The starting design is a 91-residue minibinder that lays a β-sheet across helices and loops of its target, a DJ-1/PfpI domain-containing protein from Anaerolineae. Strands 3 to 6 and nearby loops make the contacts, facing a surface that mixes arginines with prolines and methionines. All structures and binding effects described here come from computation, not experiment.

Target sequence: MTKSNNYIFVLWGHNFEEHIATTFITQFREAGLLVKVVGVTPGQISGAHGLILAPDLMLSRAMPLAAQAICVVIPAAGCNLTSLKNDPRLLEFFRLARSNGAKFVVGGLNEADFKHLELLSLAPEDVFIYPASDELVEFARQVVRLMVVMS

Starting binder: MKLKLKIPDAGIVMTEESPESLVIIEDIEDEEVKERVKDFIREFLRENGIDYDIESGDKVVQEKDKDNYVFIYVLSSETGKIKRFEIELNR

The predicted pose of the binder on its target:
């Protein structure tokens, strides 16, 4: 049975980059795209600058929707969610999103971070690295245009 | 329902009364505590009719939500496959 919705997931844990997350969320939602903010830990989640934001879903509740993902945004430097290697929930979520052809929008990468992407089996053409704050809004608009075509 | 494990020194509380909880077993530094928690999860799965053999090298996460569902994920060290179990407490 095929689901008709395509989702954009913004996935965050403690110390997420608030301005990155809110920029993508606002741009996607203003374009009419279905955005789910997913918290990787239970309860309230505090960003790197102390802003406490409530996600739409906890990770395990987002899991049944993961195979409908067209984009996953990780608003944290280096795609390094703290427990990636030790947290099979994150690995399974990414696997399901990848199986649907989702694009991954992540922060700047170093060599260790590329190993994390390899563990997720992501092709370089499916990974978009968001820029510094000066260029972030225009970058987010470009991603929105792509997601509209994919939806 | 028999979800009762408290190891306060390791920061582990997994009870039916908790509103939400998350335990990433591989973040536990004490190997004896880690194995105790894995044994608890093995027993919990068995008590709920799930016949799955968690190996010592497997990576395990247990999560409880406020709607009294327990989610258990196991990444097999041998196969690399992930199993997801969803168990409703309170009947």

Mutations are always in the binder, and residues of the target are marked as such. Each mutant is built on, and compared with, the baseline: the best design up to that point.

L22H/D67W replaces a strand 3 leucine lying against target T41, P42 and R89, and a loop aspartate paired with target R61. Predicted binding is much weaker, and the mutant has no reliable docked position. A polar ring may suit the leucine's site poorly, and tryptophan cannot form the salt bridge, but the two effects cannot be separated.

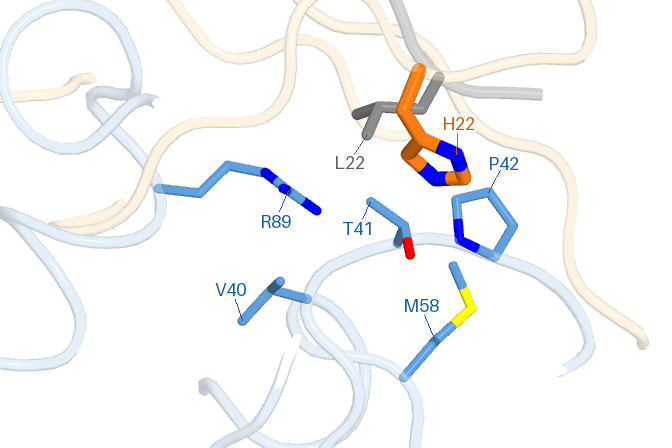
L22H overlaid on the baseline pose near target T41, P42 and R89, with the old side chain gray, the new one orange and the target blue. In every panel, a dashed line is a polar contact in that particular model; the discussion ignores those that don't recur across predictions.

E26Q/K81E changes a loop glutamate resting on target N86 and a strand 6 lysine with no stable target contact. The pair is predicted to improve binding and becomes the baseline. Q26 still rests on target N86, E81 grazes target R95, and the binder's G80 backbone gains a hydrogen bond to that arginine. Swapping a positive charge for a negative one plausibly makes the strand a better neighbor for it, though either mutation could be responsible.

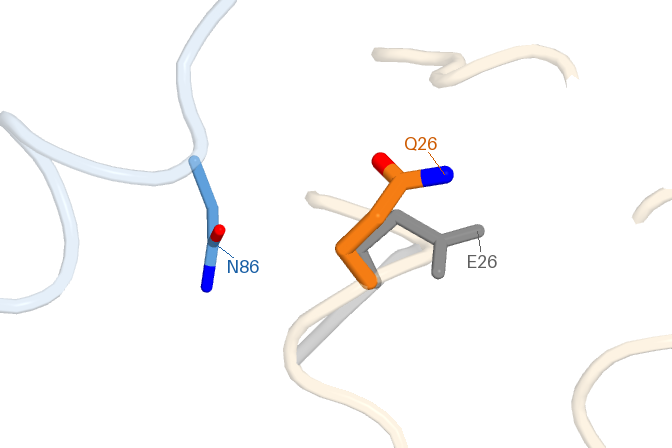
E26Q beside target N86.

On strand 3, S21L/L22W enlarges a serine that just reaches target P42 and the leucine against target T41, P42 and R89. Predicted binding is far weaker. L21 makes no steady contact, W22 keeps target T41 and P42 but loses R89, and binder E20 loses its hydrogen bond to the target G43 backbone. The added bulk may shift this edge of the sheet.

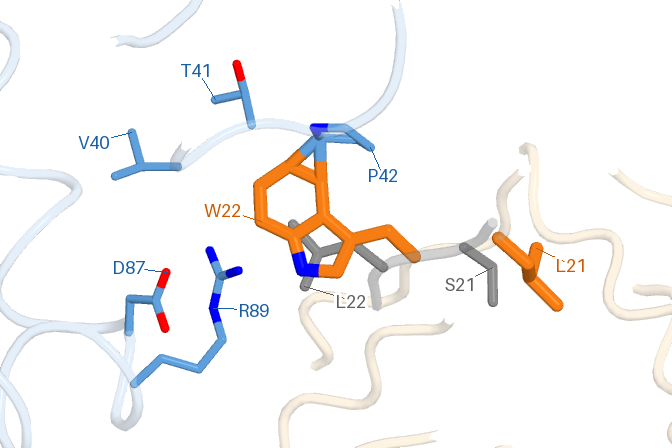
L22W and S21L near target T41, P42, D87 and R89.

E63P/L75M alters a strand 4 glutamate that touches target M58, hydrogen-bonds to S60 and forms a salt bridge with R89, along with a strand 5 leucine on target P88. This is predicted to impair binding severely, leaving no dependable pose. Proline can make neither polar interaction and tends to disrupt β-strands, so it is the likelier cause.

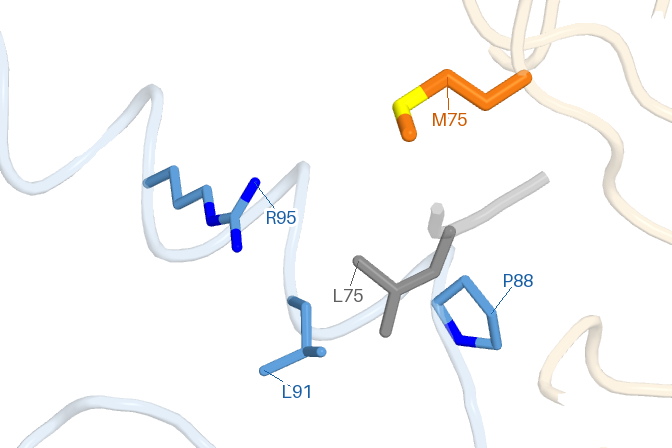
L75M overlaid on the baseline pose near target P88, L91 and R95.

Y73I replaces the strand 5 tyrosine that hydrogen-bonds to target S60 and lies against target M63 and R89. With this single mutation, predicted binding is much weaker and the placement becomes uncertain. Isoleucine favors strands, but it lacks the ring's reach and the hydroxyl, both of which probably help seat the sheet.

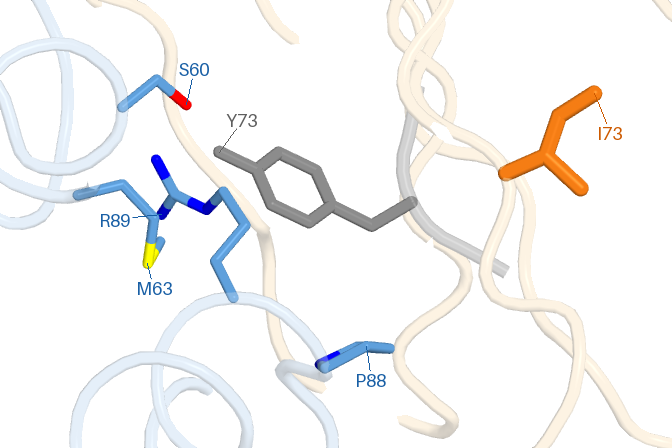
Y73I overlaid on the baseline pose among target S60, M63, P88 and R89.

K59E/E63M reverses the charge of a strand 4 lysine that brushes target K85, N86 and P88, and substitutes the glutamate bonded to target S60 and R89. Predicted binding is far weaker, with no convincing complex. Methionine offers similar length without the carboxylate, which suggests that filling the space is not enough, although K59E may contribute.

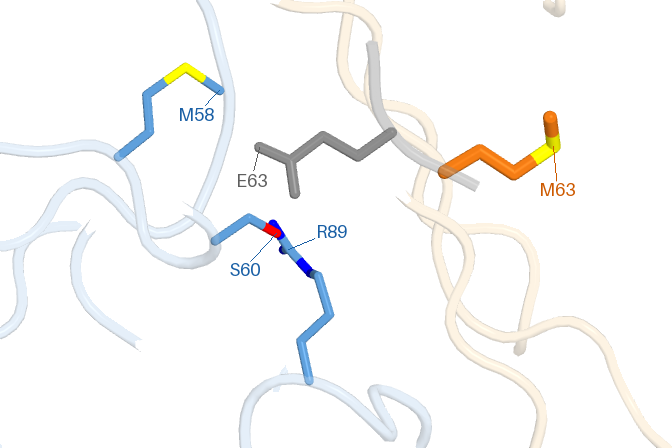
E63M overlaid on the baseline pose near target M58, S60 and R89.

E81P/E86D changes two strand 6 glutamates in light contact with target R95 and R61, respectively. The combination is predicted to impair binding greatly, and no pose is trustworthy. Such faint contacts hardly explain the loss. Proline may distort the backbone next to binder G80, which bonds to target R95.

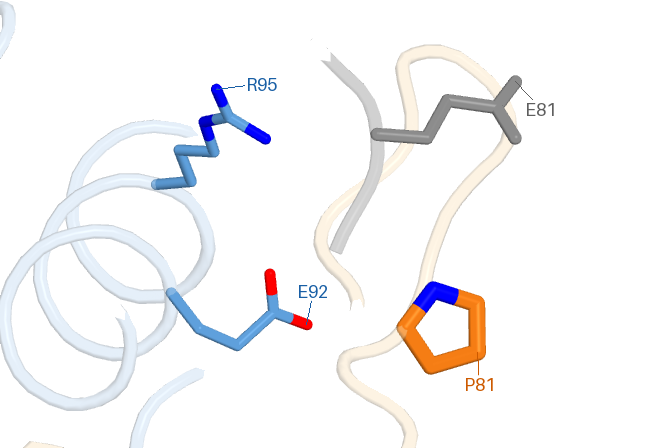
E81P overlaid on the baseline pose near target E92 and R95.

E63K/Y73F alters two residues that each hydrogen-bond to target S60 and contact target R89. Predicted binding is much weaker, and the binder finds no assured position. Phenylalanine keeps the ring but drops the hydroxyl, while lysine would bring a positive charge toward the arginine. The pairing leaves open whether the ring alone would suffice.

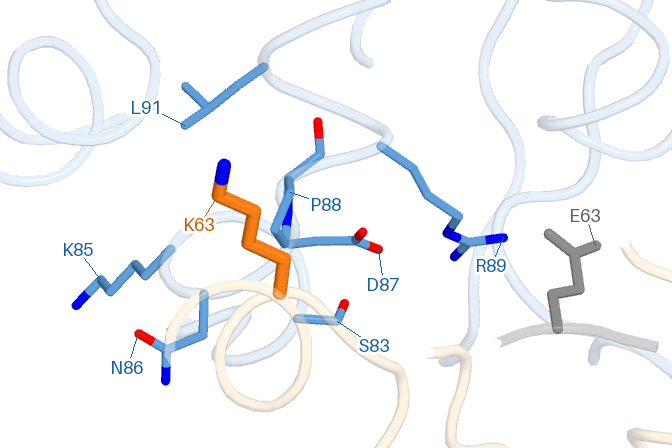
E63K overlaid on the baseline pose, with target D87, P88 and R89 among the residues drawn.

D27G/I82V trims a loop aspartate hydrogen-bonded to target N86 and a strand 6 isoleucine against target P88, L91, E92 and R95. Predicted binding is stronger, and both mutations join the baseline. G27 makes no lasting contact, and V82 keeps only target P88 and E92. Binder I24 loses touch with target N86, but Q26 gains a hydrogen bond to that residue's backbone. Glycine may let the loop settle differently, or valine may fit more comfortably.

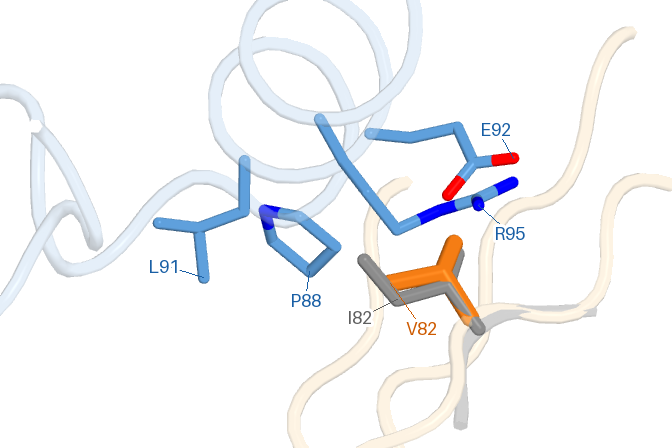
I82V near target P88, L91, E92 and R95.

E63H changes only the glutamate bonded to target S60 and R89. It is predicted to impair binding substantially. Histidine still hydrogen-bonds to target S60 and packs against it and M58, but the salt bridge is gone. Binder Y73 also loses its bond to target S60, L22 its contact with target R89, and Q26 its bond to the target N86 backbone. The negative charge probably holds the arginine in place and helps organize the surrounding contacts.

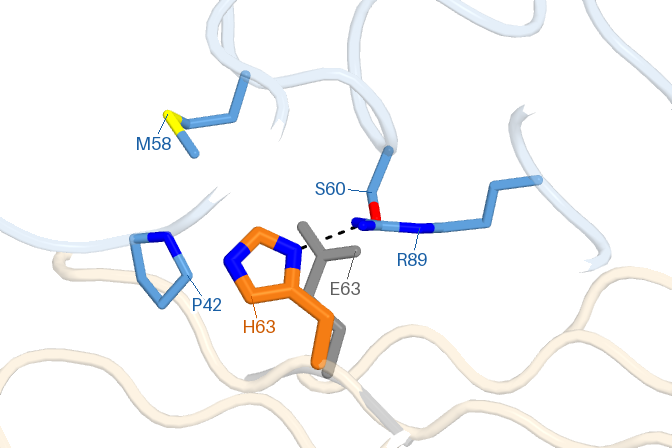
E63H near target P42, M58, S60 and R89.

D65M/L75F replaces a strand 4 aspartate paired with target R61 and the leucine on target P88. Here predicted binding is far weaker, and the docking is unresolved. Methionine gives up the ion pair and phenylalanine may crowd the proline; either could account for it.

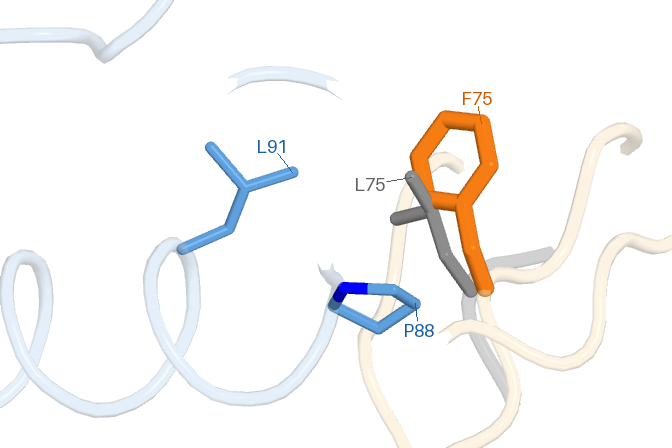
L75F overlaid on the baseline pose near target P88 and L91.

D65E lengthens that same partner of target R61 by one methylene. Predicted binding is much weaker, with no credible pose. Since the charge is preserved, the position of the carboxylate seems to matter: the longer, more flexible side chain may not present it where the arginine can use it.

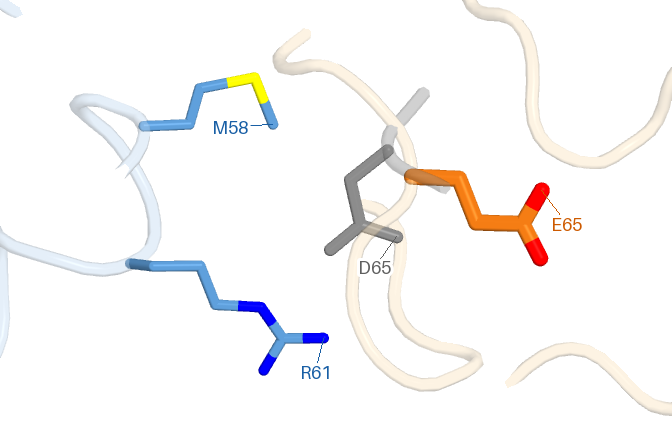
D65E overlaid on the baseline pose near target M58 and R61.

E20Q/R84I changes a loop glutamate skimming target P42, G43 and M58, and a strand 6 arginine that lies on target M63 and hydrogen-bonds to the target S60 backbone. The mutant is predicted to impair binding. Q20 packs against target P42, while I84 only grazes target M63 and E92, and binder Q26 loses its bond to the target N86 backbone. Losing the arginine's reach and hydrogen bond is a plausible cause, though it is not tested alone.

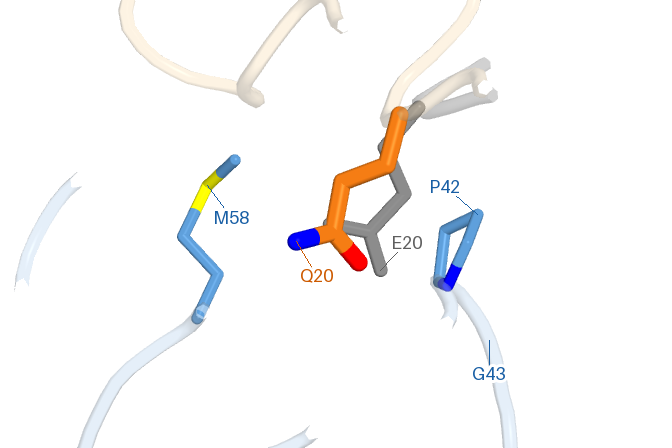
E20Q near target P42, G43 and M58.

E63Q/Y73R substitutes the glutamate and tyrosine that both engage target S60 and R89. Predicted binding is far weaker, and no position can be assigned with confidence. Glutamine keeps the shape without the charge, and arginine adds a positive charge close to the target's own, so attraction may turn into repulsion.

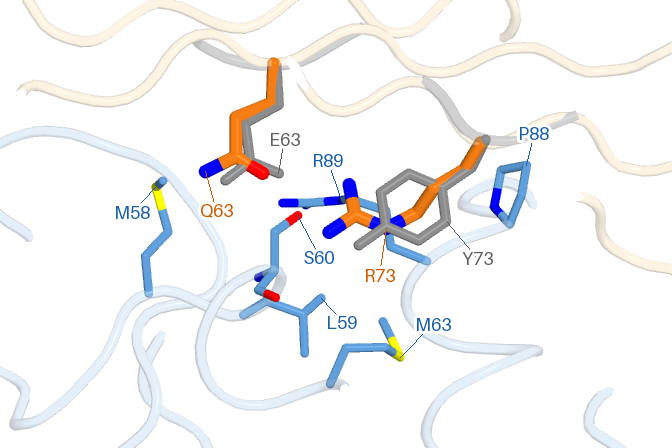
Y73R and E63Q overlaid on the baseline pose near target M58, S60, M63 and R89.

Q62I replaces a strand 4 glutamine that has no regular contact with the target. Predicted binding is stronger, and the mutation is carried forward. I62 makes no steady contact either. Binder E86 gains a salt bridge to target R61, while D67 loses its own and Q26 loses its bond to the target N86 backbone. These shifts do not clearly explain the gain. The β-branched isoleucine may steady the strand that carries binder E63 and D65.

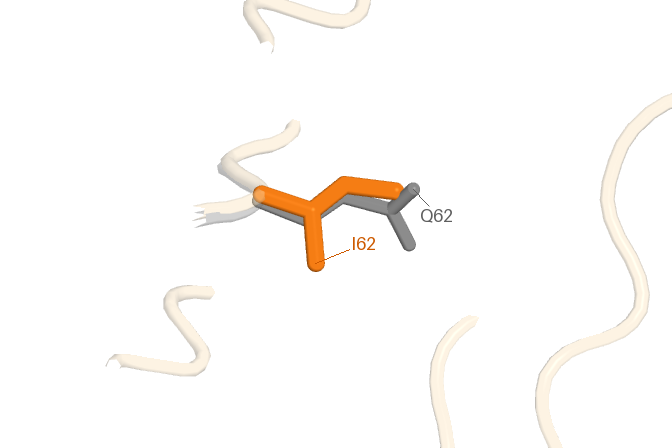
Q62I, with no target residue close enough to be drawn.

D65Y/E81K changes the aspartate that touches target M58 and pairs with R61, and restores lysine in place of the glutamate grazing target R95. Predicted binding is weaker. Y65 lies against target M58, S60 and R61 and hydrogen-bonds to the S60 backbone, while K81 has no stable contact. Binder D67 regains its salt bridge to target R61, but E63 loses contact with target M58 and Y69 with target R61. The ring's contacts and the substitute ion pair may partly offset the missing aspartate, which would explain why this mutant keeps a pose where D65E does not.

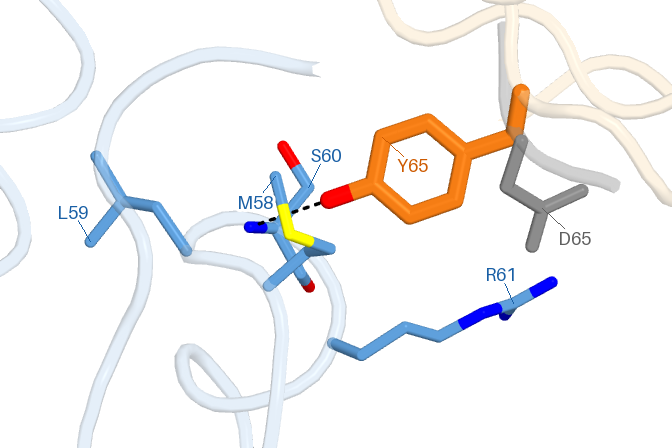
D65Y near target M58, L59, S60 and R61.

L22M/E86R replaces the leucine against target P42 and R89 and the glutamate now paired with target R61. Together they are predicted to impair binding sharply, and the pose becomes unreliable. Setting an arginine opposite an arginine is the likelier cause, though flexible methionine may also fit less snugly than leucine.

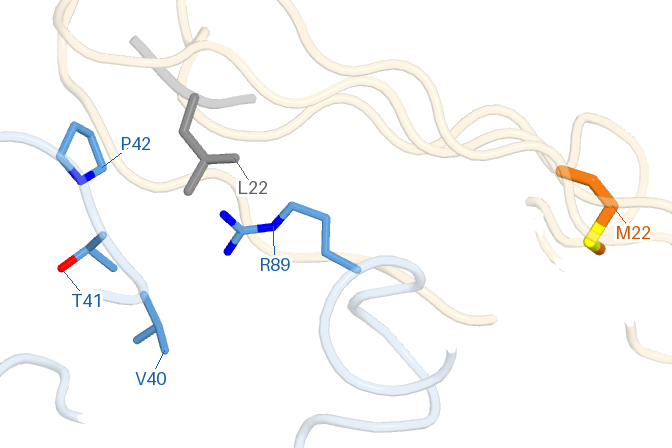
L22M overlaid on the baseline pose near target T41, P42 and R89.

The best design overall is the starting binder with E26Q/D27G/Q62I/K81E/I82V. Its predicted binding is much stronger than at the start, and its interface is modelled with confidence.

Final binder: MKLKLKIPDAGIVMTEESPESLVIIQGIEDEEVKERVKDFIREFLRENGIDYDIESGDKVVIEKDKDNYVFIYVLSSETGEVKRFEIELNR

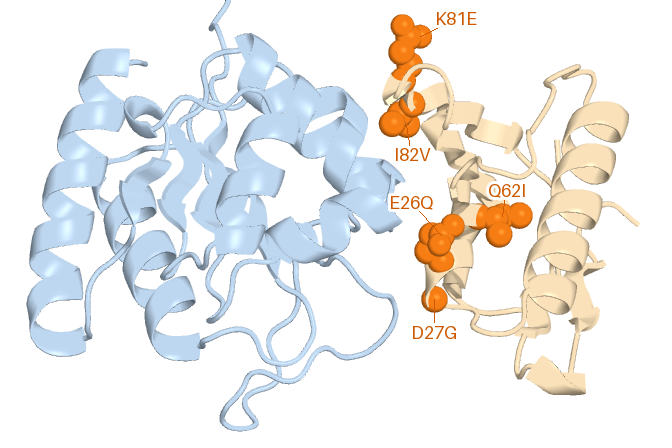
The final complex, with the target pale blue, the binder pale orange and the side chains that differ from the start as orange spheres.

Against this target, the predictions favor a sheet that meets the arginines with precisely placed acids: binder E63 for target R89 and S60, and D65, supported by E86, for target R61. They also favor tyrosine at binder position 73, which combines a hydrogen bond to target S60 with packing on target M63 and R89. Single mutations support the choices at 63, 65 and 73.

Paired mutations give less direct support for leucine at binder positions 22 and 75, against target P42 and P88, and for arginine at 84, reaching the target S60 backbone. Binder V61, Y69 and F71 add packing but are untested. The predicted gains come from around this core: glutamine and glycine in the loop by target N86, glutamate and a compact valine at 81 and 82, and a strand-favoring isoleucine at 62. The predictions argue against removing or lengthening the central acids, adding positive charge near the target's arginines, enlarging the two leucines and putting proline in the contacting strands.